The surface covered by the starting nanobody was a small patch on a putative Fis-like DNA-binding protein: the end of a helix, the glycine-containing turn after it, and the nearby tail of the chain. The structures and the effects of every swap came from computation, and none was measured in an experiment.

Target sequence: MPNRTYDIAYCIEQNLVLYFRTLDGQPAANVYGMVLRQVEKPMLEVVMAQCGGNQSKAADMLGINRNTLRKKLTEHGLL

Starting nanobody: AVQLQASGGGFVQPGGSLRLSCAASGFTRSPIGMGWFRQAPGKEREFVSYIFLLIGIIHYEDSVKGRFTISRDNSKNTVYLQMNSLRAEDTATYYCAAAQGIIDIRDPEYPFYWGQGTQVTVSS

Co-folded model of the target and the binder:
Amino acid sequence: MPNRTYDIAYCIEQNLVLYFRTLDGQPAANVYGMVLRQVEKPMLEVVMAQCGGNQSKAADMLGINRNTLRKKLTEHGLL
Amino acid sequence: AVQLQASGGGFVQPGGSLRLSCAASGFTRSPIGMGWFRQAPGKEREFVSYIFLLIGIIHYEDSVKGRFTISRDNSKNTVYLQMNSLRAEDTATYYCAAAQGIIDIRDPEYPFYWGQGTQVTVSS
């Protein structure tokens, strides 16, 4: 088993390969959004908790503006 | 109905220890954060310590670091605050708080669920 601790990219690859195998001829849909939502949520959870819930500090750490961060937090049901 | 039952307060001499506990019940979905705030007479409620429960990240107010330890019992939705080396300045009502969203732990306007508080008095 590959070293899961170091390899976000590997995890995405493995899950997508499995996803395509399970389609059984069905067309794939919204793969970009599907992957982003799953990656974004844990990233936001960890960074927000690291920053004590301070959105300005978390936005700086993430490299995005605060309004964008607030929108993403809301979309993920984290507020 | 959501309930936060805080206990363990009391009277103690400087340098002494107390252990607070807070049991959460009545949540249809478990809280994602729990912690402790305190309020001395004539002062605003201030942050003491908090756990972001999903990932286990812990924060402490600077004045209590090294003296207070927050912990949890996963099986009972219970958090504890071990308070060592107590000082007169620690005298306050200590409130347990719980949240179902990610919060700014220093924002007094965040709508936590609150316990009734437990009094800690450190005699000089």
């Amino acid at each position: 088993m590959p070293n899961r601790t170091y390899d976000i990219a590997y995890c995405i690859e493995q899950n997508l390969v499995l996803y395509f195998r399970t389609l059984d001829g069905q067309p794939a849909a919204n793969v970009y959004g599907m992957v982003l939502r799953q990656v974004e949520k844990p990233m936001l959870e960890v960074v927000m908790a690291q920053c004590g819930g301070n959105q300005s500090k978390a936005a700086d750490m993430l490299g995005i503006n605060r309004n964008t961060l607030r929108k993403k937090l809301t979309e993920h049901g984290l507020l | 109905a959501v309930q936060l039952q805080a206990s363990g307060g009391g009277f103690v001499q400087p340098g002494g220890s107390l252990r607070l506990s807070c049991a959460a019940s009545g949540f249809t979905r478990s809280p994602i954060g729990m912690g402790w705030f305190r309020q001395a007479p004539g002062k605003e409620r201030e942050f003491v310590s908090y756990i972001f429960l999903l990932i286990g990240i812990i924060h402490y107010e600077d004045s209590v670091k090294g003296r207070f330890t927050i912990s949890r019992d996963n099986s009972k939705n219970t958090v504890y605050l071990q308070m060592n080396s107590l000082r007169a300045e620690d005298t306050a009502t200590y409130y347990c708080a719980a949240a179902q969203g990610i919060i700014d732990i220093r924002d007094p306007e965040y709508p936590f669920y609150w316990g009734q508080g437990t009094q800690v008095t450190v005699s000089s």

Residues are numbered sequentially along each chain, not by an antibody scheme. In the binder's CDR2, F52, I55 and I57 gathered around target A49, and H59 hydrogen-bonded to that alanine's backbone. In CDR3, I102 lay against target E45, M48 and L78, while binder D104 and I105 met the turn, I105 through a backbone hydrogen bond with target G52. This design was the initial lead, and all swaps were made in the binder.

As a variant of the current lead, F52V was a weaker predicted binder. The phenylalanine had rested on target A49 and G52, but the mutant could not be placed reliably on the target. Valine was probably too short to cover residues with so little side chain of their own.

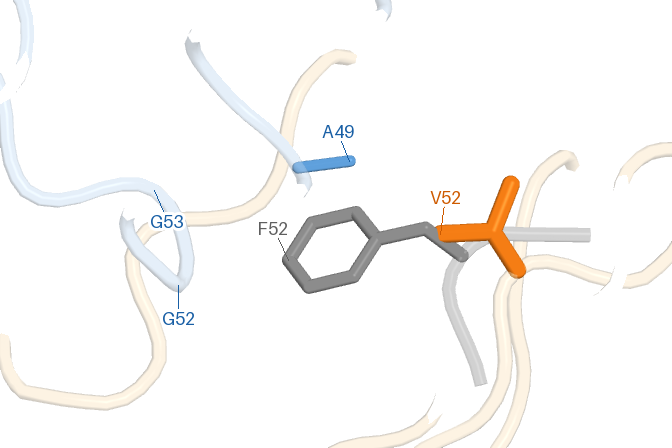
F52V is overlaid on the earlier pose, with the old side chain gray, the new one orange, and target A49, G52 and G53 blue. These views use one predicted model apiece and draw its polar contacts as dashes; a bond that most other predictions lack is treated as absent in the text.

Following I55L and I102V together, the modelled complex was less stable. Binder I55 had touched target V46 and A49, and binder I102 had leaned on target E45, M48 and L78. No trustworthy arrangement emerged for the mutant. Either the altered branching at 55 or the shorter side chain at 102 could have loosened the fit.

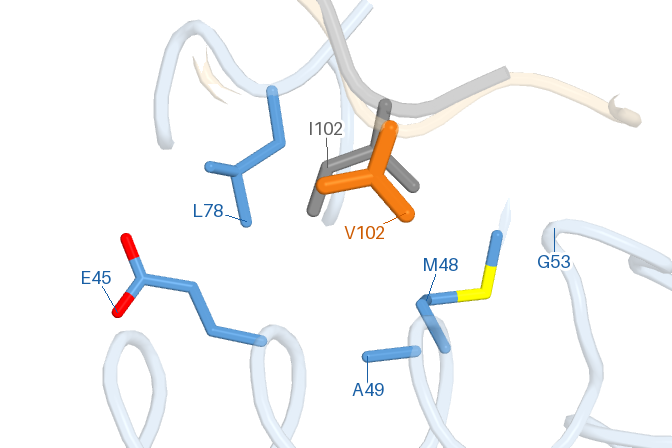
I102V is shown with target E45, M48, A49, G53 and L78.

What H59Y and G101L jointly produced was weaker predicted binding. Binder H59 had bonded to the backbone of target A49 and touched G52, whereas G101 in CDR3 had only grazed target L78 and L79. Both swaps added bulk, but the mutant's position was uncertain and neither could be singled out.

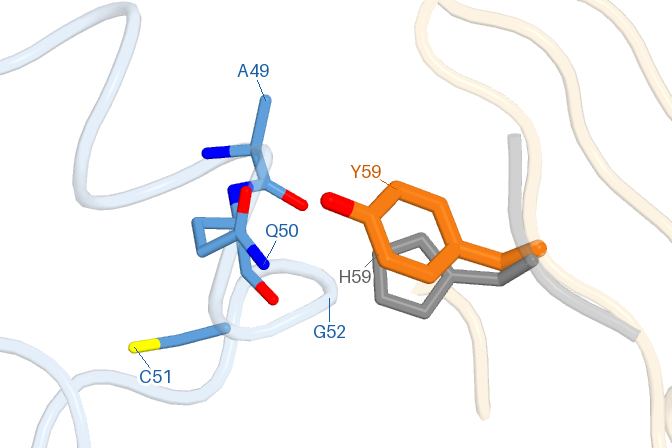
H59Y is overlaid on the earlier pose beside target A49, Q50, C51 and G52.

The computed verdict on D104T was that it destabilized binding. This CDR3 aspartate had lain against target G53 and N54, and no clear binding mode was found with threonine. Losing the charge or adding a branch near the backbone may have disturbed the loop.

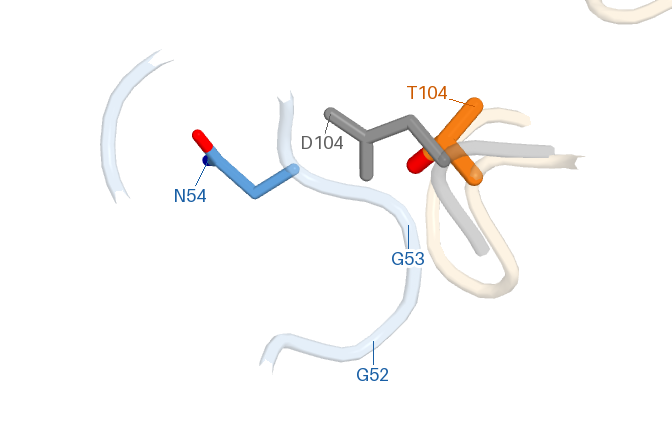
D104T is overlaid on the earlier pose near target G52, G53 and N54.

When I102P was introduced into the current lead, predicted binding declined. Besides its side-chain packing, the isoleucine had shared a backbone hydrogen bond with target L78. Proline lacks an amide hydrogen and constrains the backbone, so it may have compromised both interactions, although the mutant's model was too uncertain to show this.

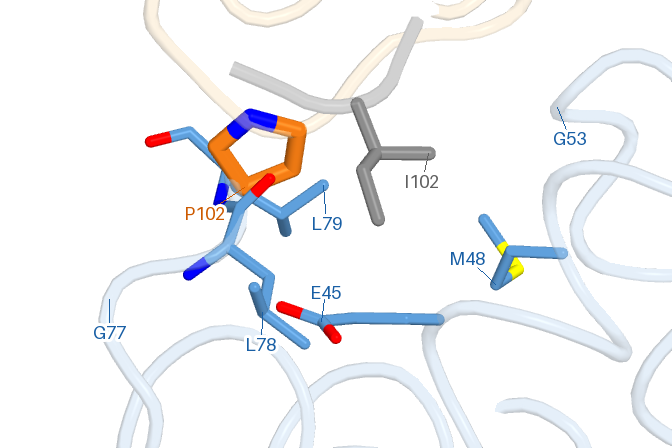
I102P is overlaid on the earlier pose among target E45, M48, L78 and their neighbours.

D104S was predicted to be unfavorable for binding. The aspartate's contacts with target G53 and N54 again gave way to an ill-defined complex. Since unbranched serine also fell short, branching alone seemed a poor explanation, and aspartate's charge or shape a likelier one.

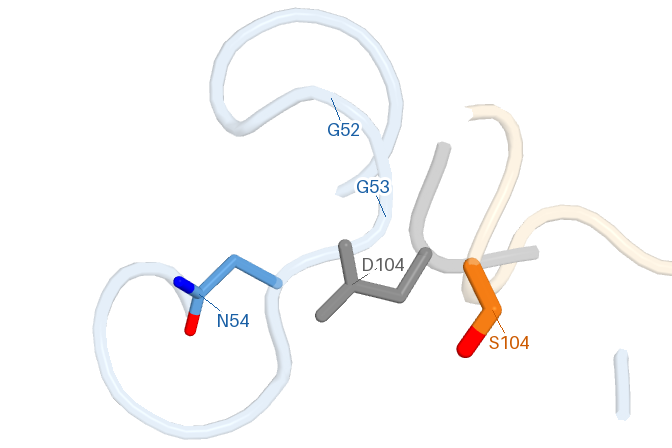
D104S is shown with target G52, G53 and N54.

The I102F mutant was a stronger predicted binder than the current lead, and replaced it. Phenylalanine kept the contacts with target E45, M48 and L78, including the backbone bond, and also reached A49. Its broad ring probably filled the space between helix and tail more fully. The gain came even though binder I55 parted from target V46, and binder D104 from target G53 and N54. This suggested that the aspartate had mattered for something beyond those contacts, perhaps loop shape.

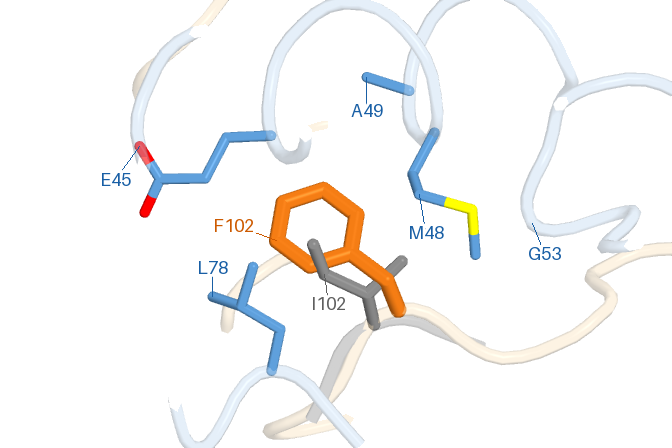
I102F is shown with target E45, M48, A49, G53 and L78.

Following H59Y alone, the modelled complex was far less stable. In the current lead, the histidine hydrogen-bonded to the backbones of target A49 and Q50 and rested on G52. With tyrosine, no dependable placement was found. The end of a helix exposes carbonyl oxygens, and a compact histidine could plausibly reach them where the longer tyrosine would overshoot.

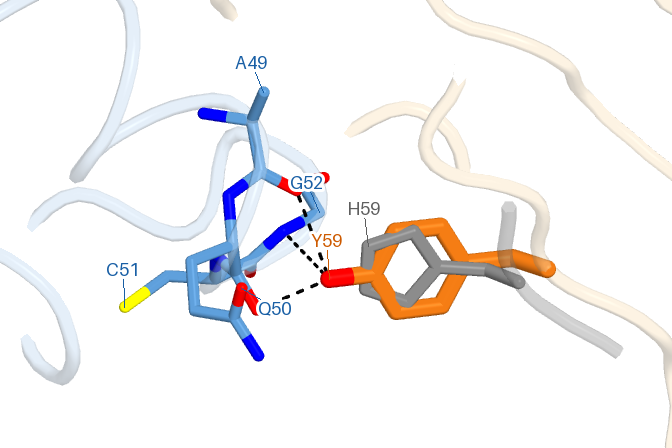
H59Y is shown with target A49, Q50, C51 and G52.

What F102L produced was weaker computed binding. Leucine still touched target E45, M48 and L78 and kept the backbone bond, but it no longer reached A49. Like isoleucine, it was hydrophobic without having the ring's reach, which supported the idea that size and shape counted here.

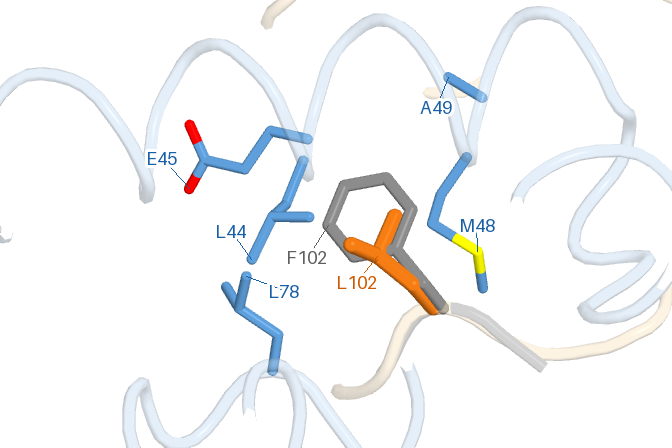
F102L is shown with target L44, E45, M48, A49 and L78.

For I103V, the computed verdict was neutral, and the swap was not kept. Both side chains at this CDR3 position merely brushed target G52 and G53, so removing a methyl group presumably cost little. Binder D104 regained its contact with target N54 without evident benefit.

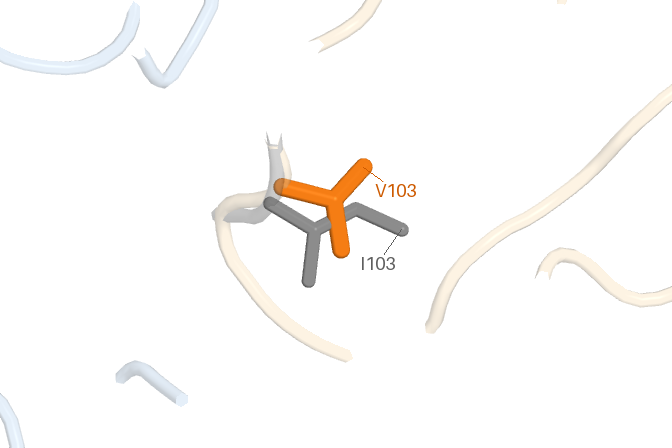
I103V is shown with no target residue near enough to draw.

When I57P was introduced into the current lead, predicted binding declined sharply. The isoleucine had covered target A49 and Q50 at the helix end, and the mutant had no convincing position on the target. Proline probably gave up that packing and may also have distorted CDR2.

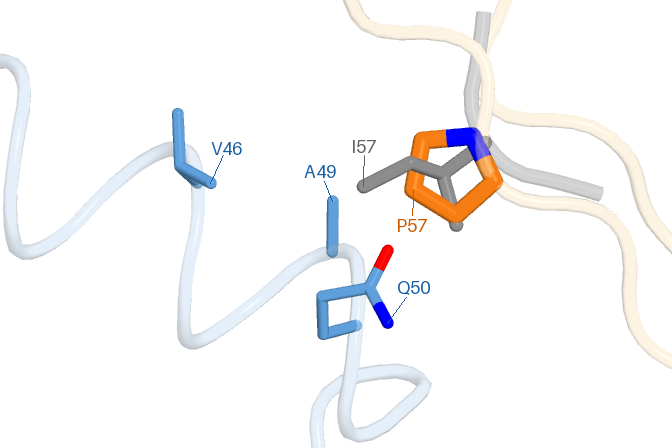
I57P is shown with target V46, A49 and Q50.

R29S was predicted to be neutral for binding and was not carried forward. Neither arginine nor serine at this CDR1 position made lasting contact with the target, which likely explained why the charge was dispensable.

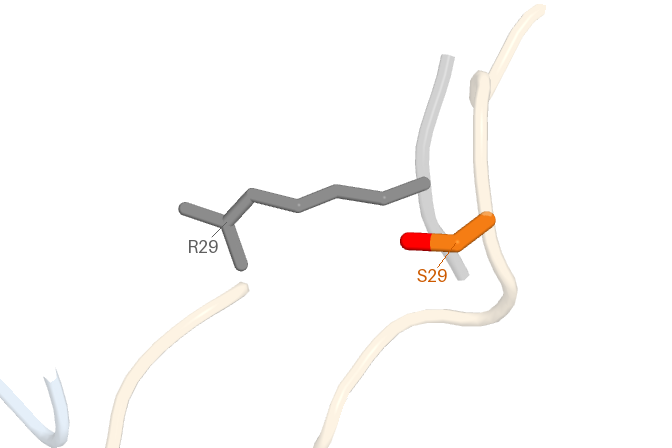
R29S is shown with no target residue within drawing distance.

As a variant of the current lead, I57N was a much weaker predicted binder. Isoleucine's packing against target A49 and Q50 gave way to an unresolved interface. Asparagine is similar in size but polar, and lacks proline's rigid ring, so the two swaps together pointed to a need for substantial nonpolar surface here.

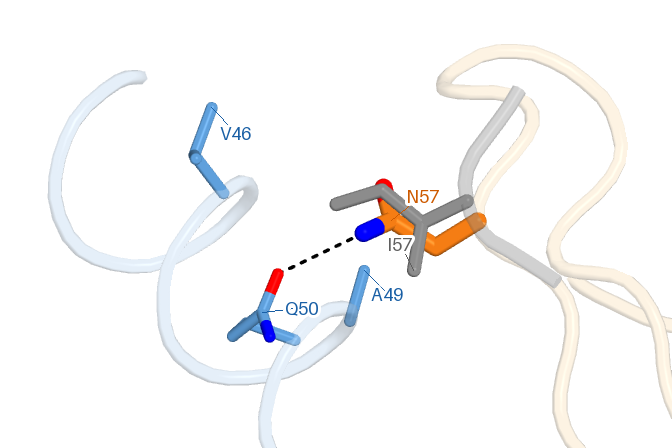
I57N is shown with target V46, A49 and Q50.

Following I103L, the modelled complex was about equally stable, and the current lead stood. Leucine skimmed target G52 and G53 just as isoleucine and valine had. The exact shape of this peripheral side chain appeared to matter little.

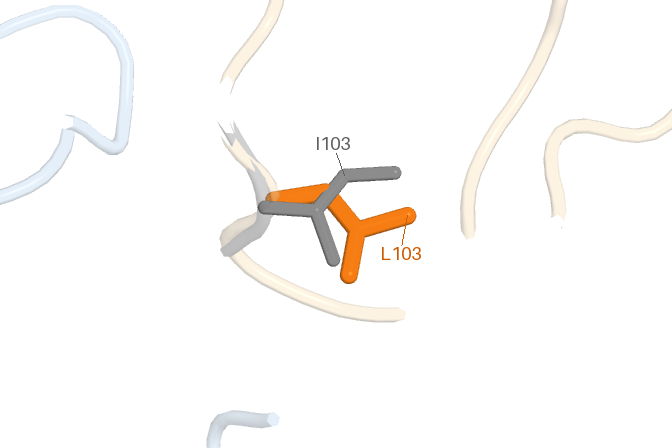
I103L is shown with no target residue close enough to include.

What L54R produced was tighter predicted binding, and this mutant became the current lead. The CDR2 leucine had made no consistent contact, whereas arginine formed a salt bridge with target E45. Its long, positively charged side chain suited that exposed acid on the helix. Binder I55 also returned to target V46, and binder D104 to target N54, though the charge pair seemed the likeliest source of the gain.

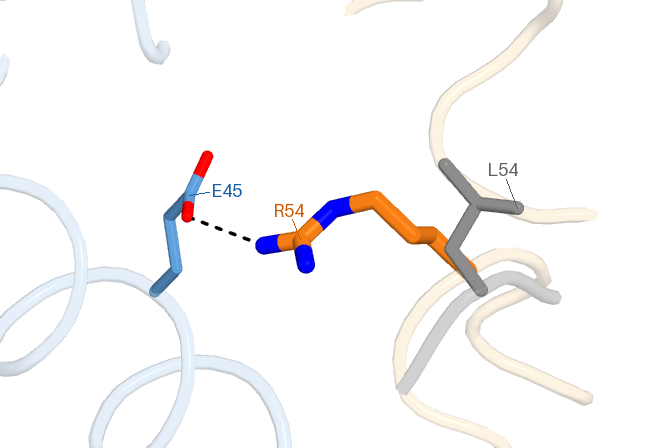
L54R is shown with target E45.

E109N and Y110A together were predicted to be favorable for binding, and both were kept. Neither CDR3 position engaged the target steadily before or after. Meanwhile binder I55 again left target V46, and binder D104 left target N54. The contacts did not explain the improvement, and neither swap could be credited separately.

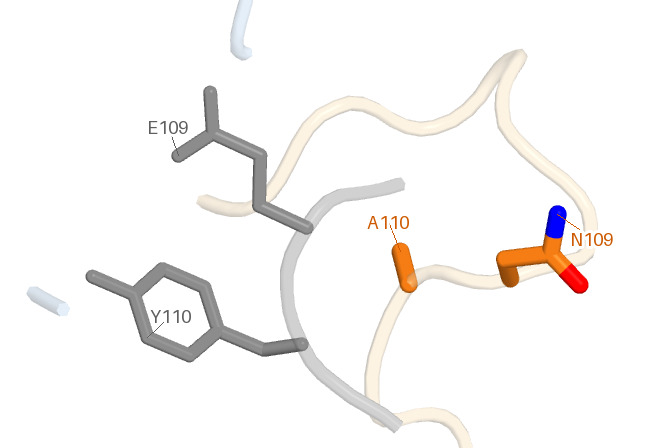
E109N and Y110A are shown with the old binder overlaid on the new pose and no target residue near enough to draw.

That mutant was the best design overall, carrying L54R, I102F, E109N and Y110A. Its predicted binding was far better than that of the start, although its interface was modelled with only moderate confidence.

Final nanobody: AVQLQASGGGFVQPGGSLRLSCAASGFTRSPIGMGWFRQAPGKEREFVSYIFLRIGIIHYEDSVKGRFTISRDNSKNTVYLQMNSLRAEDTATYYCAAAQGFIDIRDPNAPFYWGQGTQVTVSS

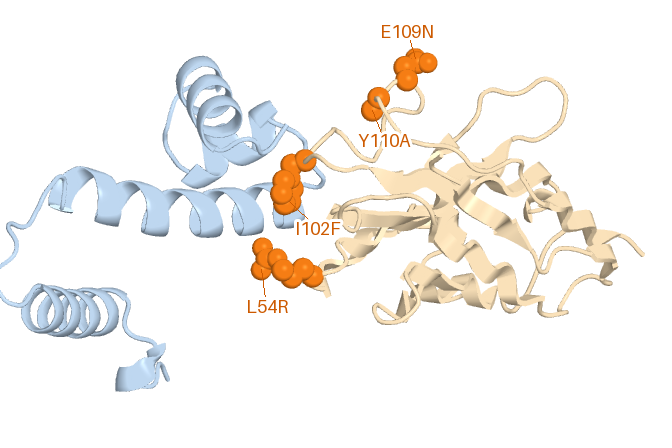
The whole final complex is shown with the target pale blue, the binder pale orange, and side chains that differ from the start as orange spheres.

Overall, the predictions favored a binder that surrounded target A49 with sizeable nonpolar side chains: an aromatic F52, an aliphatic I57, the neighbouring I55, and a phenylalanine at 102 spanning target E45, M48, A49 and L78. Around that core, they favored a binder arginine at 54 to pair with target E45, and a histidine at 59 to bond with the backbone at the helix end. Backbone hydrogen bonds from binder F102 to target L78 and from binder I105 to target G52 completed the interface. Aspartate was preferred at binder position 104, and N109 with A110 as a pair, for reasons the contacts left open, while positions 29 and 103 tolerated the swaps tried.

The binder changes to avoid, by the same predictions, were smaller side chains at 52 or 102, proline at 57 or 102, polar asparagine at 57, tyrosine at 59, and serine or threonine at 104.